The binder covers a surface of a Vibrio transcriptional antiterminator where a helix bearing acidic and hydrophobic side chains runs beside several strands. It is a 79-residue minibinder that meets this surface mainly through its second and third helices.

Target sequence: MISCDKYDFIELACLFKLKVSLAMLSGEQIEGVAHNTKIGADRVEYLILTHWVVDETDAKETAVRLDDIHTMSAKTPNPHFTTIHINDV

Starting binder: NEEIKKLIEELLKDPDAVYEFRRKLLYHYPDSEEKEKIRKFFVKVAIEGKGKEKIREALEEVFEEYPENAIKIAKEVLQ

Structure prediction before any mutation:
């Protein structure tokens, strides 16, 4: 379960549409603009990232389970955070 | 409103209750301007610090703007 303060920074990233880099618990790294948070029909919470692919007309969306994120790092400079630890390895 | 004040104080006794309230309220609204306004209220805690008074201020703003849904969800969380 995501603690209150970590959830706040996820929502901050969505509010300001920050570009973030997610280090996943799996070791995978995923990058994109924080677009929104959603709860799926499975009652699982997701962070929706968008990213622009060169030579494509539409932004791509990636839904990332909040529980699978190890860290979120801000790629867009901002005064609020640089890296937030979401879940422990 | 005395009911709202009591609900806010009960939520403030338990950080997990505040957390659950925020998540349930936010997900109650579809992708819309309303969801963004609710997001802004709760991001205030992250920006201004995490003291009990800052959380109370955010809750007061939410209950003022969305009294019916905030009351309903607070009661569900506090059951």
């Amino acid at each position: 379960m995501i603690s209150c303060d970590k959830y706040d920074f996820i929502e901050l990233a969505c509010l300001f549409k920050l570009k973030v880099s997610l280090a996943m618990l799996s070791g995978e790294q995923i990058e994109g603009v924080a677009h929104n948070t959603k709860i799926g029909a499975d009652r699982v919470e997701y962070l929706i990232l968008t990213h622009w692919v060169v030579d494509e007309t539409d932004a791509k969306e990636t839904a990332v389970r909040l529980d699978d994120i190890h860290t979120m790092s801000a790629k867009t400079p901002n005064p609020h955070f640089t890296t937030i630890h979401i879940n422990d390895v | 409103n005395e009911e709202i004040k009591k609900l806010i104080e009960e939520l403030l006794k338990d950080p997990d209750a505040v957390y659950e309230f925020r998540r349930k309220l936010l997900y109650h609204y579809p992708d819309s301007e309303e969801k963004e306004k609710i997001r802004k209220f709760f991001v205030k805690v992250a920006i201004e610090g995490k003291g009990k008074e800052k959380i109370r201020e955010a809750l007061e703003e939410v209950f003022e703007e969305y009294p019916e849904n905030a009351i309903k969800i607070a009661k569900e969380v506090l059951q």

All structures and binding outcomes here come from computation, not measurement. Each variant is built on the current lead, the best design so far, and compared with it. Edited residues always belong to the binder.

## Variant 1: positions 19 and 22

Tyr19 rests against target residues Met1 through Cys4 and Tyr7, hydrogen-bonding to the Ile2 backbone, while Arg22 pairs with target Asp8. What follows from Tyr19 to Val and Arg22 to His?

Result: Predicted binding is much weaker, and no reliable bound structure emerges. The shorter side chains may fall short of their partners.

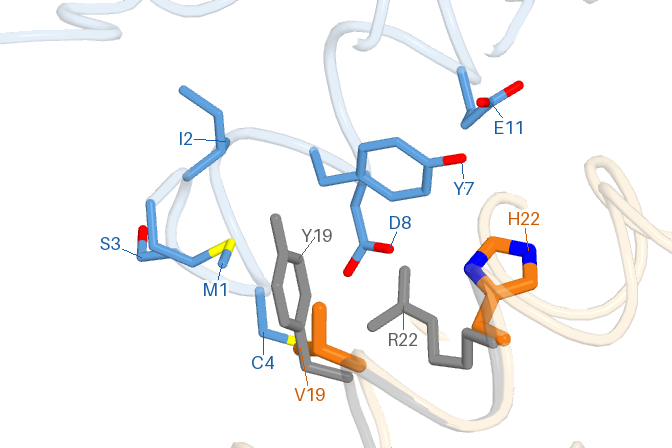
Tyr19 to Val and Arg22 to His, overlaid on the earlier pose near target Tyr7 and Asp8, with old side chains gray, new ones orange and target residues blue. Only one of the repeated predictions is pictured each time, with dashes for its possible hydrogen bonds; the description keeps to bonds found in a majority of the models.

## Variant 2: positions 27, 36 and 40

Tyr27 lies across target Thr37, Lys38 and Ile39 and hydrogen-bonds to Glu45. Glu36 grazes target Leu15 and Lys17, and Lys40 contacts that leucine. How do Tyr27 to Phe, Glu36 to Trp and Lys40 to Trp fare?

Result: They are expected to reduce affinity sharply, leaving the binder's placement uncertain. Phenylalanine lacks tyrosine's hydrogen-bonding hydroxyl, though the bulky tryptophans could also be responsible.

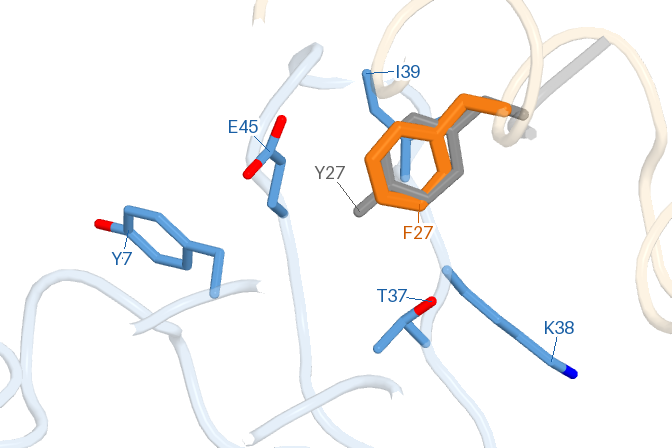
Tyr27 to Phe beside target Ile39 and Glu45.

## Variant 3: positions 36, 40, 47 and 50

Ile47 contacts target Leu12 and His80, Lys50 skims target Asp5 and Asp8, and Glu36 and Lys40 sit by target Leu15. What comes of Glu36 to Ile, Lys40 to Asn, Ile47 to Val and Lys50 to Phe?

Result: Predicted affinity is far lower, without a dependable model of the complex. Trimming a hydrophobic contact and removing positive charge near two aspartates are plausible costs.

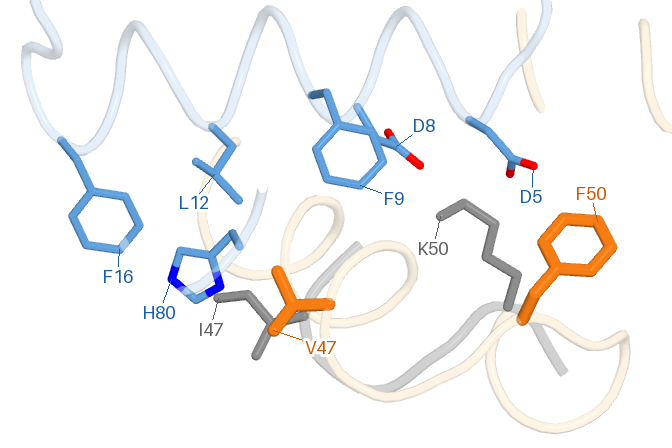
Ile47 to Val and Lys50 to Phe near target Asp5, Leu12 and His80.

## Variant 4: positions 14, 27 and 40

Asp14, in a loop, has no lasting target contact, whereas Tyr27 covers the target's strands and Lys40 meets its Leu15. Do Asp14 to Asn, Tyr27 to Arg and Lys40 to Leu help or hurt?

Result: The combination is predicted to weaken binding, and its contacts are unresolved. Flexible arginine may substitute poorly for a flat ring, especially beside positively charged target Lys38.

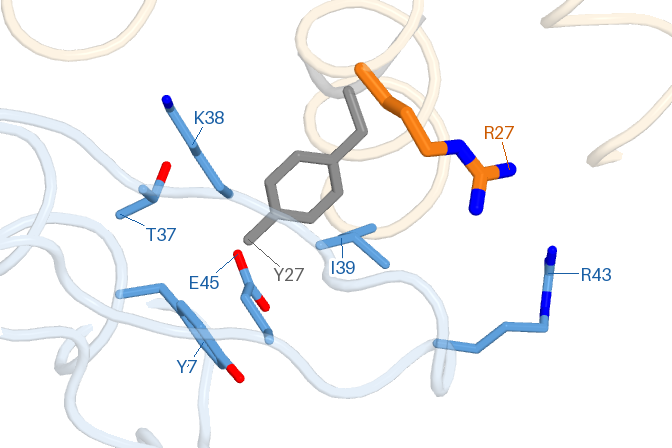
Tyr27 to Arg near target Lys38, Ile39 and Glu45.

## Variant 5: positions 22, 35, 42 and 46

Arg22 and Ala46 both meet target Asp8, Lys35 hydrogen-bonds to target Asn36 and the Thr37 backbone, and Phe42 has no regular target partner. What happens with Arg22 to Met, Lys35 to Val, Phe42 to Asn and Ala46 to Ile?

Result: Predicted binding is far weaker, with no trustworthy placement. Methionine and valine cannot supply the original polar bonds, and losing Phe42 might disturb the binder's own fold.

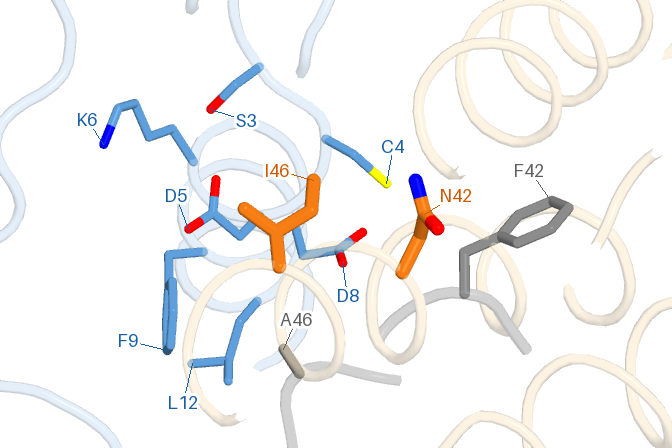
Ala46 to Ile and Phe42 to Asn, overlaid on the earlier pose near target Asp8 and Phe9.

## Variant 6: positions 19, 41, 46 and 47

Tyr19 covers the target's N-terminal residues. In the third helix, Phe41 lacks a steady target contact, Ala46 touches target Asp8, and Ile47 meets target Leu12 and His80. How do Tyr19 to Trp, Phe41 to Ile, Ala46 to Lys and Ile47 to Leu fare?

Result: Predicted binding is stronger, and this variant replaces the starting design as the current lead. Trp19 contacts target Cys4 and Tyr7, Lys46 forms a salt bridge with target Asp5 while lying along Asp8 and Phe9, and Leu47 reaches target Phe16 and His80. Binder Asp31 loses its bonds to target Asn36 and Lys38. Lysine's hydrocarbon stem and charged tip seem suited to an aromatic and acidic patch, but no single edit can be credited.

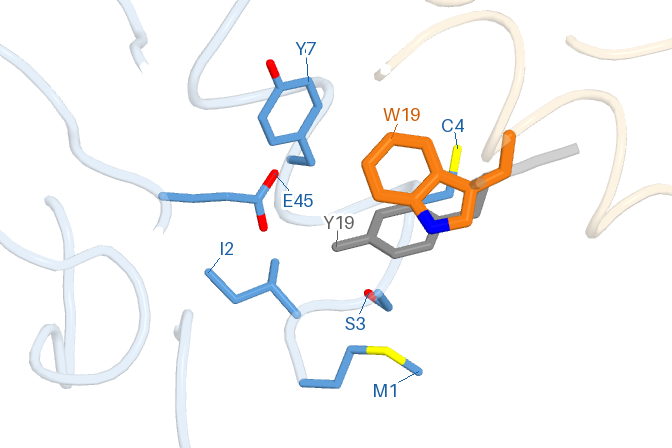
Tyr19 to Trp beside target Cys4 and Tyr7.

## Variant 7: positions 19, 24, 46 and 47

Trp19, Lys46 and Leu47 hold the contacts just described, and Lys24 has no consistent target partner. What follows from Trp19 to Tyr, Lys24 to Glu, Lys46 to Ala and Leu47 to Val?

Result: Predicted affinity is lower. Tyr19 keeps the tryptophan's contacts and Glu24 gains a salt bridge with target Arg43, but Ala46 gives up target Asp5 and Phe9, and Val47 loses target Phe16. Those losses probably outweigh the new charge pair.

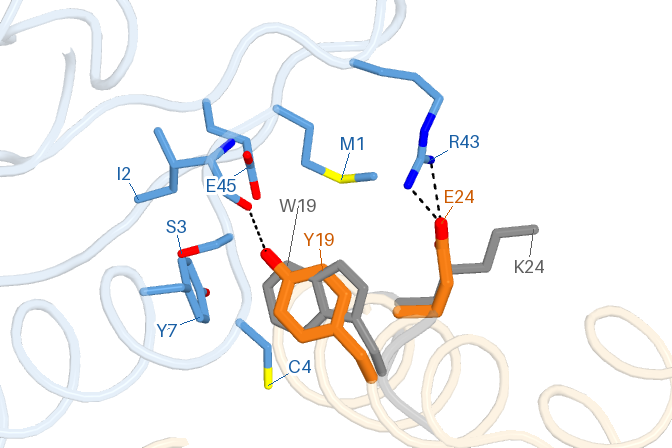
Trp19 to Tyr and Lys24 to Glu with target Cys4, Tyr7 and Arg43.

## Variant 8: positions 31 and 76

Loop residue Asp31 only brushes target His35 and Asn36, and Glu76, in the fifth helix, makes no sustained target contact. What do Asp31 to Glu and Glu76 to Lys do?

Result: The pair is expected to enhance affinity and joins the current lead. Glu31 hydrogen-bonds to target His35, and binder Tyr27 adds contact with target Tyr7. Glutamate's extra reach may help despite bringing it near like-charged target Glu61, although Lys76 could contribute indirectly.

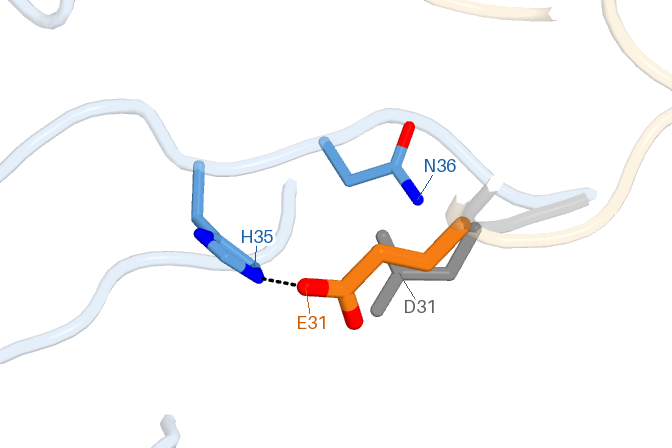
Asp31 to Glu beside target His35 and Asn36.

## Variant 9: positions 1, 24 and 51

Lys24, in the second helix, now sits near positively charged target Arg43, while loop residues Asn1 and Gly51 have no stable target contacts. What comes of Asn1 to Gly, Lys24 to Glu and Gly51 to Ser?

Result: Predicted binding is much stronger, and all three edits carry forward. Glu24 bridges to target Arg43, while Gly1 and Ser51 gain no partners. Binder Arg39 gains a hydrogen bond to target Thr37, and binder Lys46 loses its bridge to target Asp5. Turning repulsion into attraction is the likeliest explanation, and the accompanying edits in variant 7 may have masked that benefit.

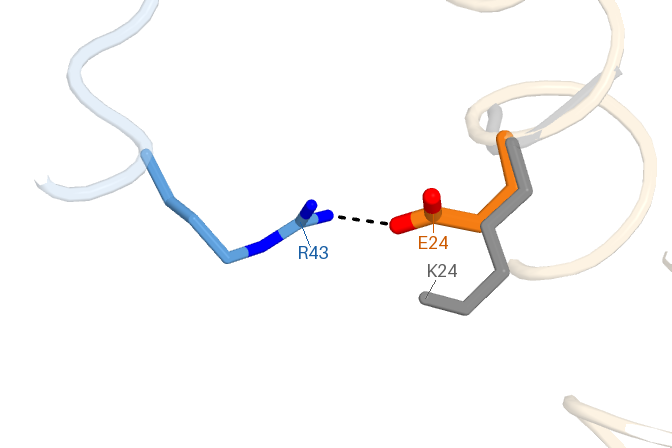
Lys24 to Glu beside target Arg43.

## Variant 10: positions 24, 36 and 43

Glu24 pairs with target Arg43, Glu36 now pairs with target Lys17, and Val43 nestles among target Glu11, Leu12 and Leu15. Do Glu24 to Asp, Glu36 to Asn and Val43 to Ile help or hurt?

Result: They are predicted to weaken binding greatly. Both salt bridges disappear, Asn36 rests on target Leu15, Ile43 loses target Glu11, and binder Glu31 loses its hydrogen bond. Aspartate keeps the charge but appears too short to reach its partner.

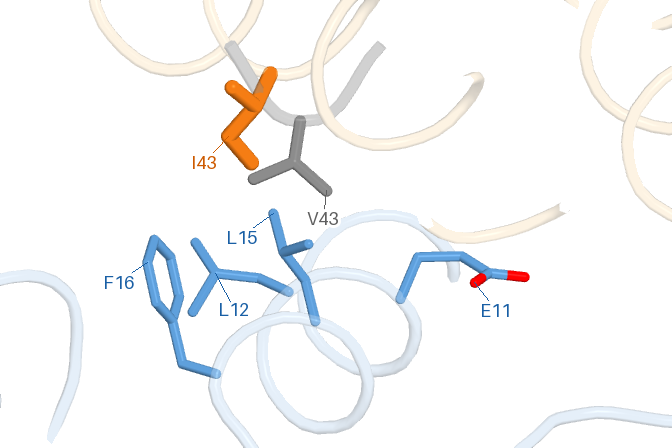
Val43 to Ile among target Glu11, Leu12 and Leu15.

## Variant 11: positions 23 and 30

Arg23 bridges to target Glu45, hydrogen-bonds to the target's Ile2 backbone and touches its Met1 and Tyr7. Pro30 grazes target Asn36. What happens with Arg23 to Tyr and Pro30 to Thr?

Result: Predicted affinity is lower. Tyr23 contacts target Met1, Ile39, Arg43 and Glu45, and both new residues hydrogen-bond to the target's backbone. These additions apparently fail to repay the lost salt bridge and the rearranged packing nearby.

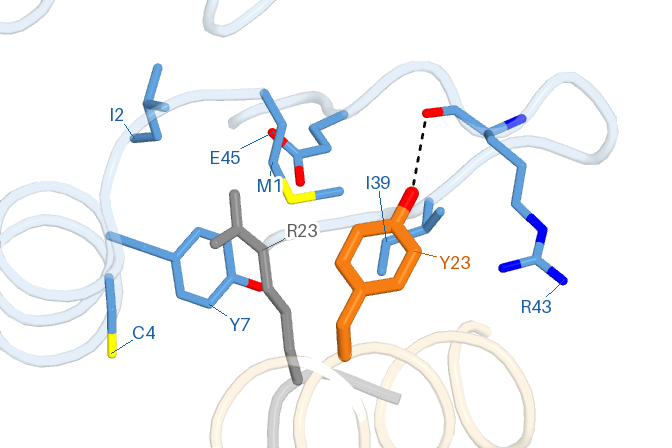
Arg23 to Tyr near target Met1, Arg43 and Glu45.

## Variant 12: positions 23 and 39

Arg39, in the third helix, bridges to target Glu11, lies against Cys14 and Leu15, and hydrogen-bonds to Asn36 and Thr37. Arg23 pairs with target Glu45. How do Arg23 to Met and Arg39 to Trp fare?

Result: A large drop in affinity is predicted, and the binder cannot be placed reliably. Neither replacement can form a salt bridge, which probably leaves both target glutamates poorly matched.

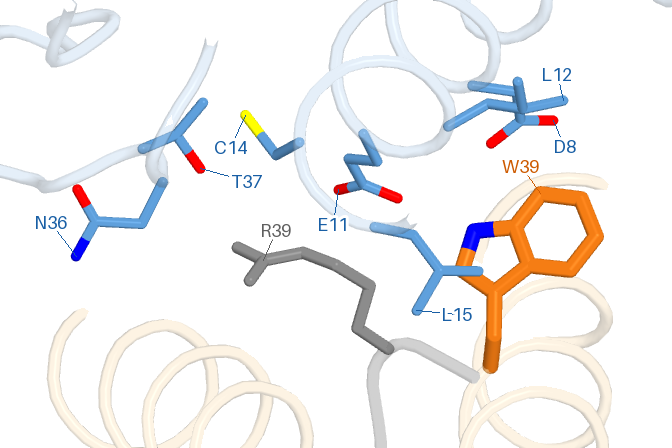
Arg39 to Trp near target Glu11, Asn36 and Thr37.

## Variant 13: positions 19 and 39

Trp19 now touches only target Cys4, while Arg39 links the target's helix and strands. What follows from Trp19 to His and Arg39 to Ile?

Result: Predicted binding is much weaker, with no clear bound arrangement. Isoleucine offers neither arginine's reach nor its hydrogen bonds. Both replacements of Arg39 suggest that it matters, though neither is tested alone.

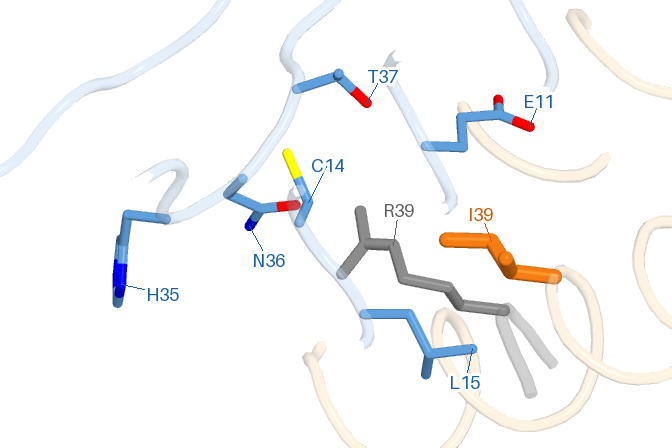
Arg39 to Ile near target Glu11, Leu15 and Asn36.

## Variant 14: positions 40, 43 and 46

Lys40 touches target Leu15, Val43 meets target Glu11, Leu12 and Leu15, and Lys46 lies along target Asp8, Phe9 and Leu12. What do Lys40 to Arg, Val43 to Leu and Lys46 to Leu do?

Result: They are expected to reduce affinity substantially. Arg40 keeps its partner, Leu43 trades target Glu11 for Phe16, and Leu46 retains only target Asp8. Binder Leu47 loses target Phe16, suggesting that the larger residue at 43 crowds its neighbor.

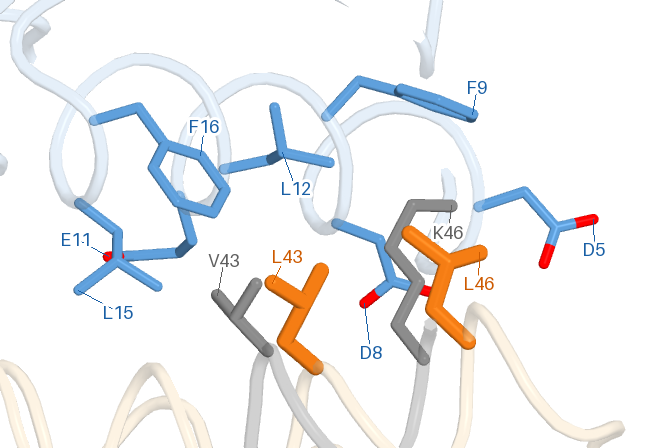
Val43 to Leu and Lys46 to Leu along target Asp8, Leu12 and Phe16.

## Variant 15: positions 26, 27 and 40

Leu26 contacts target Glu11, Tyr27 spans the target's Tyr7 and strands, and Lys40 meets target Leu15. What comes of Leu26 to Arg, Tyr27 to Ile and Lys40 to Tyr?

Result: The edits are predicted to weaken binding. Arg26 bonds to target Tyr7 and Glu45, and Tyr40 stays on target Leu15, but Ile27 holds only target Ile39, and binder Arg23 loses target Met1 and Ile2. Giving up the broad tyrosine contact likely costs more than the arginine adds.

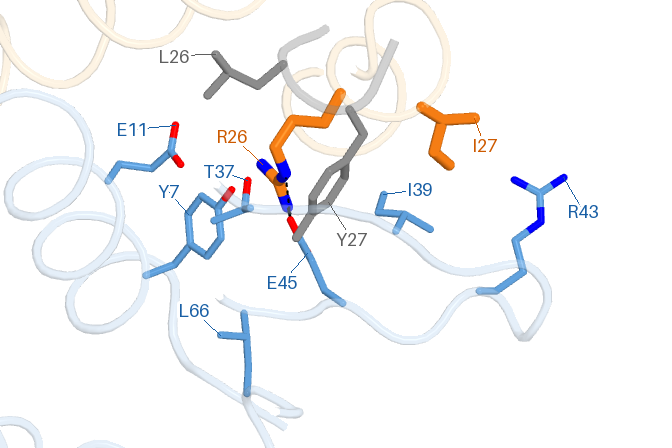
Tyr27 to Ile and Leu26 to Arg near target Tyr7, Ile39 and Glu45.

## Variant 16: positions 23 and 24

Arg23 and Glu24 form adjacent salt bridges with target Glu45 and Arg43. What happens with Arg23 to Trp and Glu24 to Asp?

Result: Predicted affinity is far lower, and the contacts cannot be assigned. Removing one charge and shortening the other side chain may break both bridges.

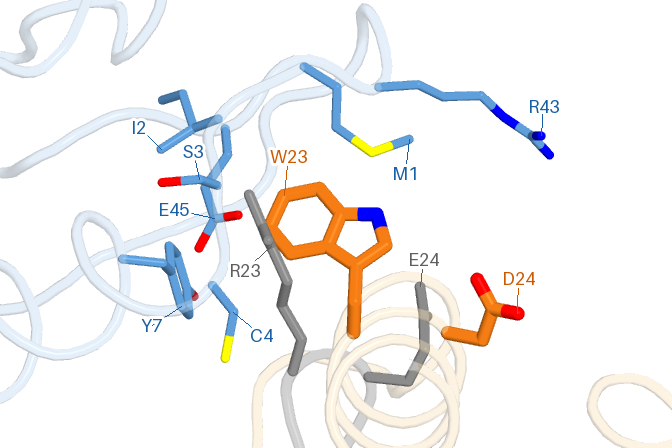
Arg23 to Trp and Glu24 to Asp near target Arg43 and Glu45.

## What the target wants

The best design overall is variant 9, which includes the edits from variants 6 and 8. Its interface is confidently modelled, and its predicted binding is much stronger than the starting design's.

Final binder: GEEIKKLIEELLKDPDAVWEFRRELLYHYPESEEKEKIRKIFVKVKLEGKSKEKIREALEEVFEEYPENAIKIAKKVLQ

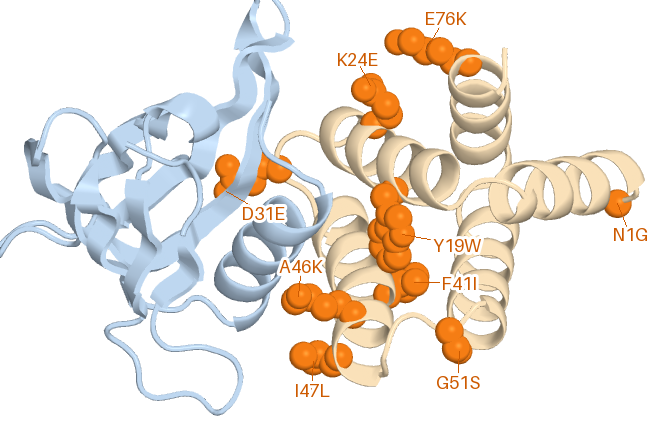
The final complex, with the target pale blue, the binder pale orange and side chains that differ from the start as orange spheres.

Along the binder's second helix, the predictions favor long, complementary charges: Arg22, Arg23 and Glu24 facing target Asp8, Glu45 and Arg43, respectively. They also favor a large aromatic residue at 19 and tyrosine at 27, whose ring covers the strands while its hydroxyl can bond to target Glu45. In the following loop, Glu31 reaches target His35.

Along the third helix, the favored design uses Lys35 and Arg39 to hydrogen-bond to target Asn36 and Thr37, with Arg39 also pairing with target Glu11. Compact Val43, long Lys46 and hydrophobic Leu47 together cover target Phe9, Leu12, Leu15 and Phe16.

Because the edits come in groups, each preference is an inference. The predictions argue against uncharged replacements for the arginines at 22, 23 and 39, lysine or aspartate at 24, replacing Tyr27, enlarging Val43 and shrinking position 47 to valine.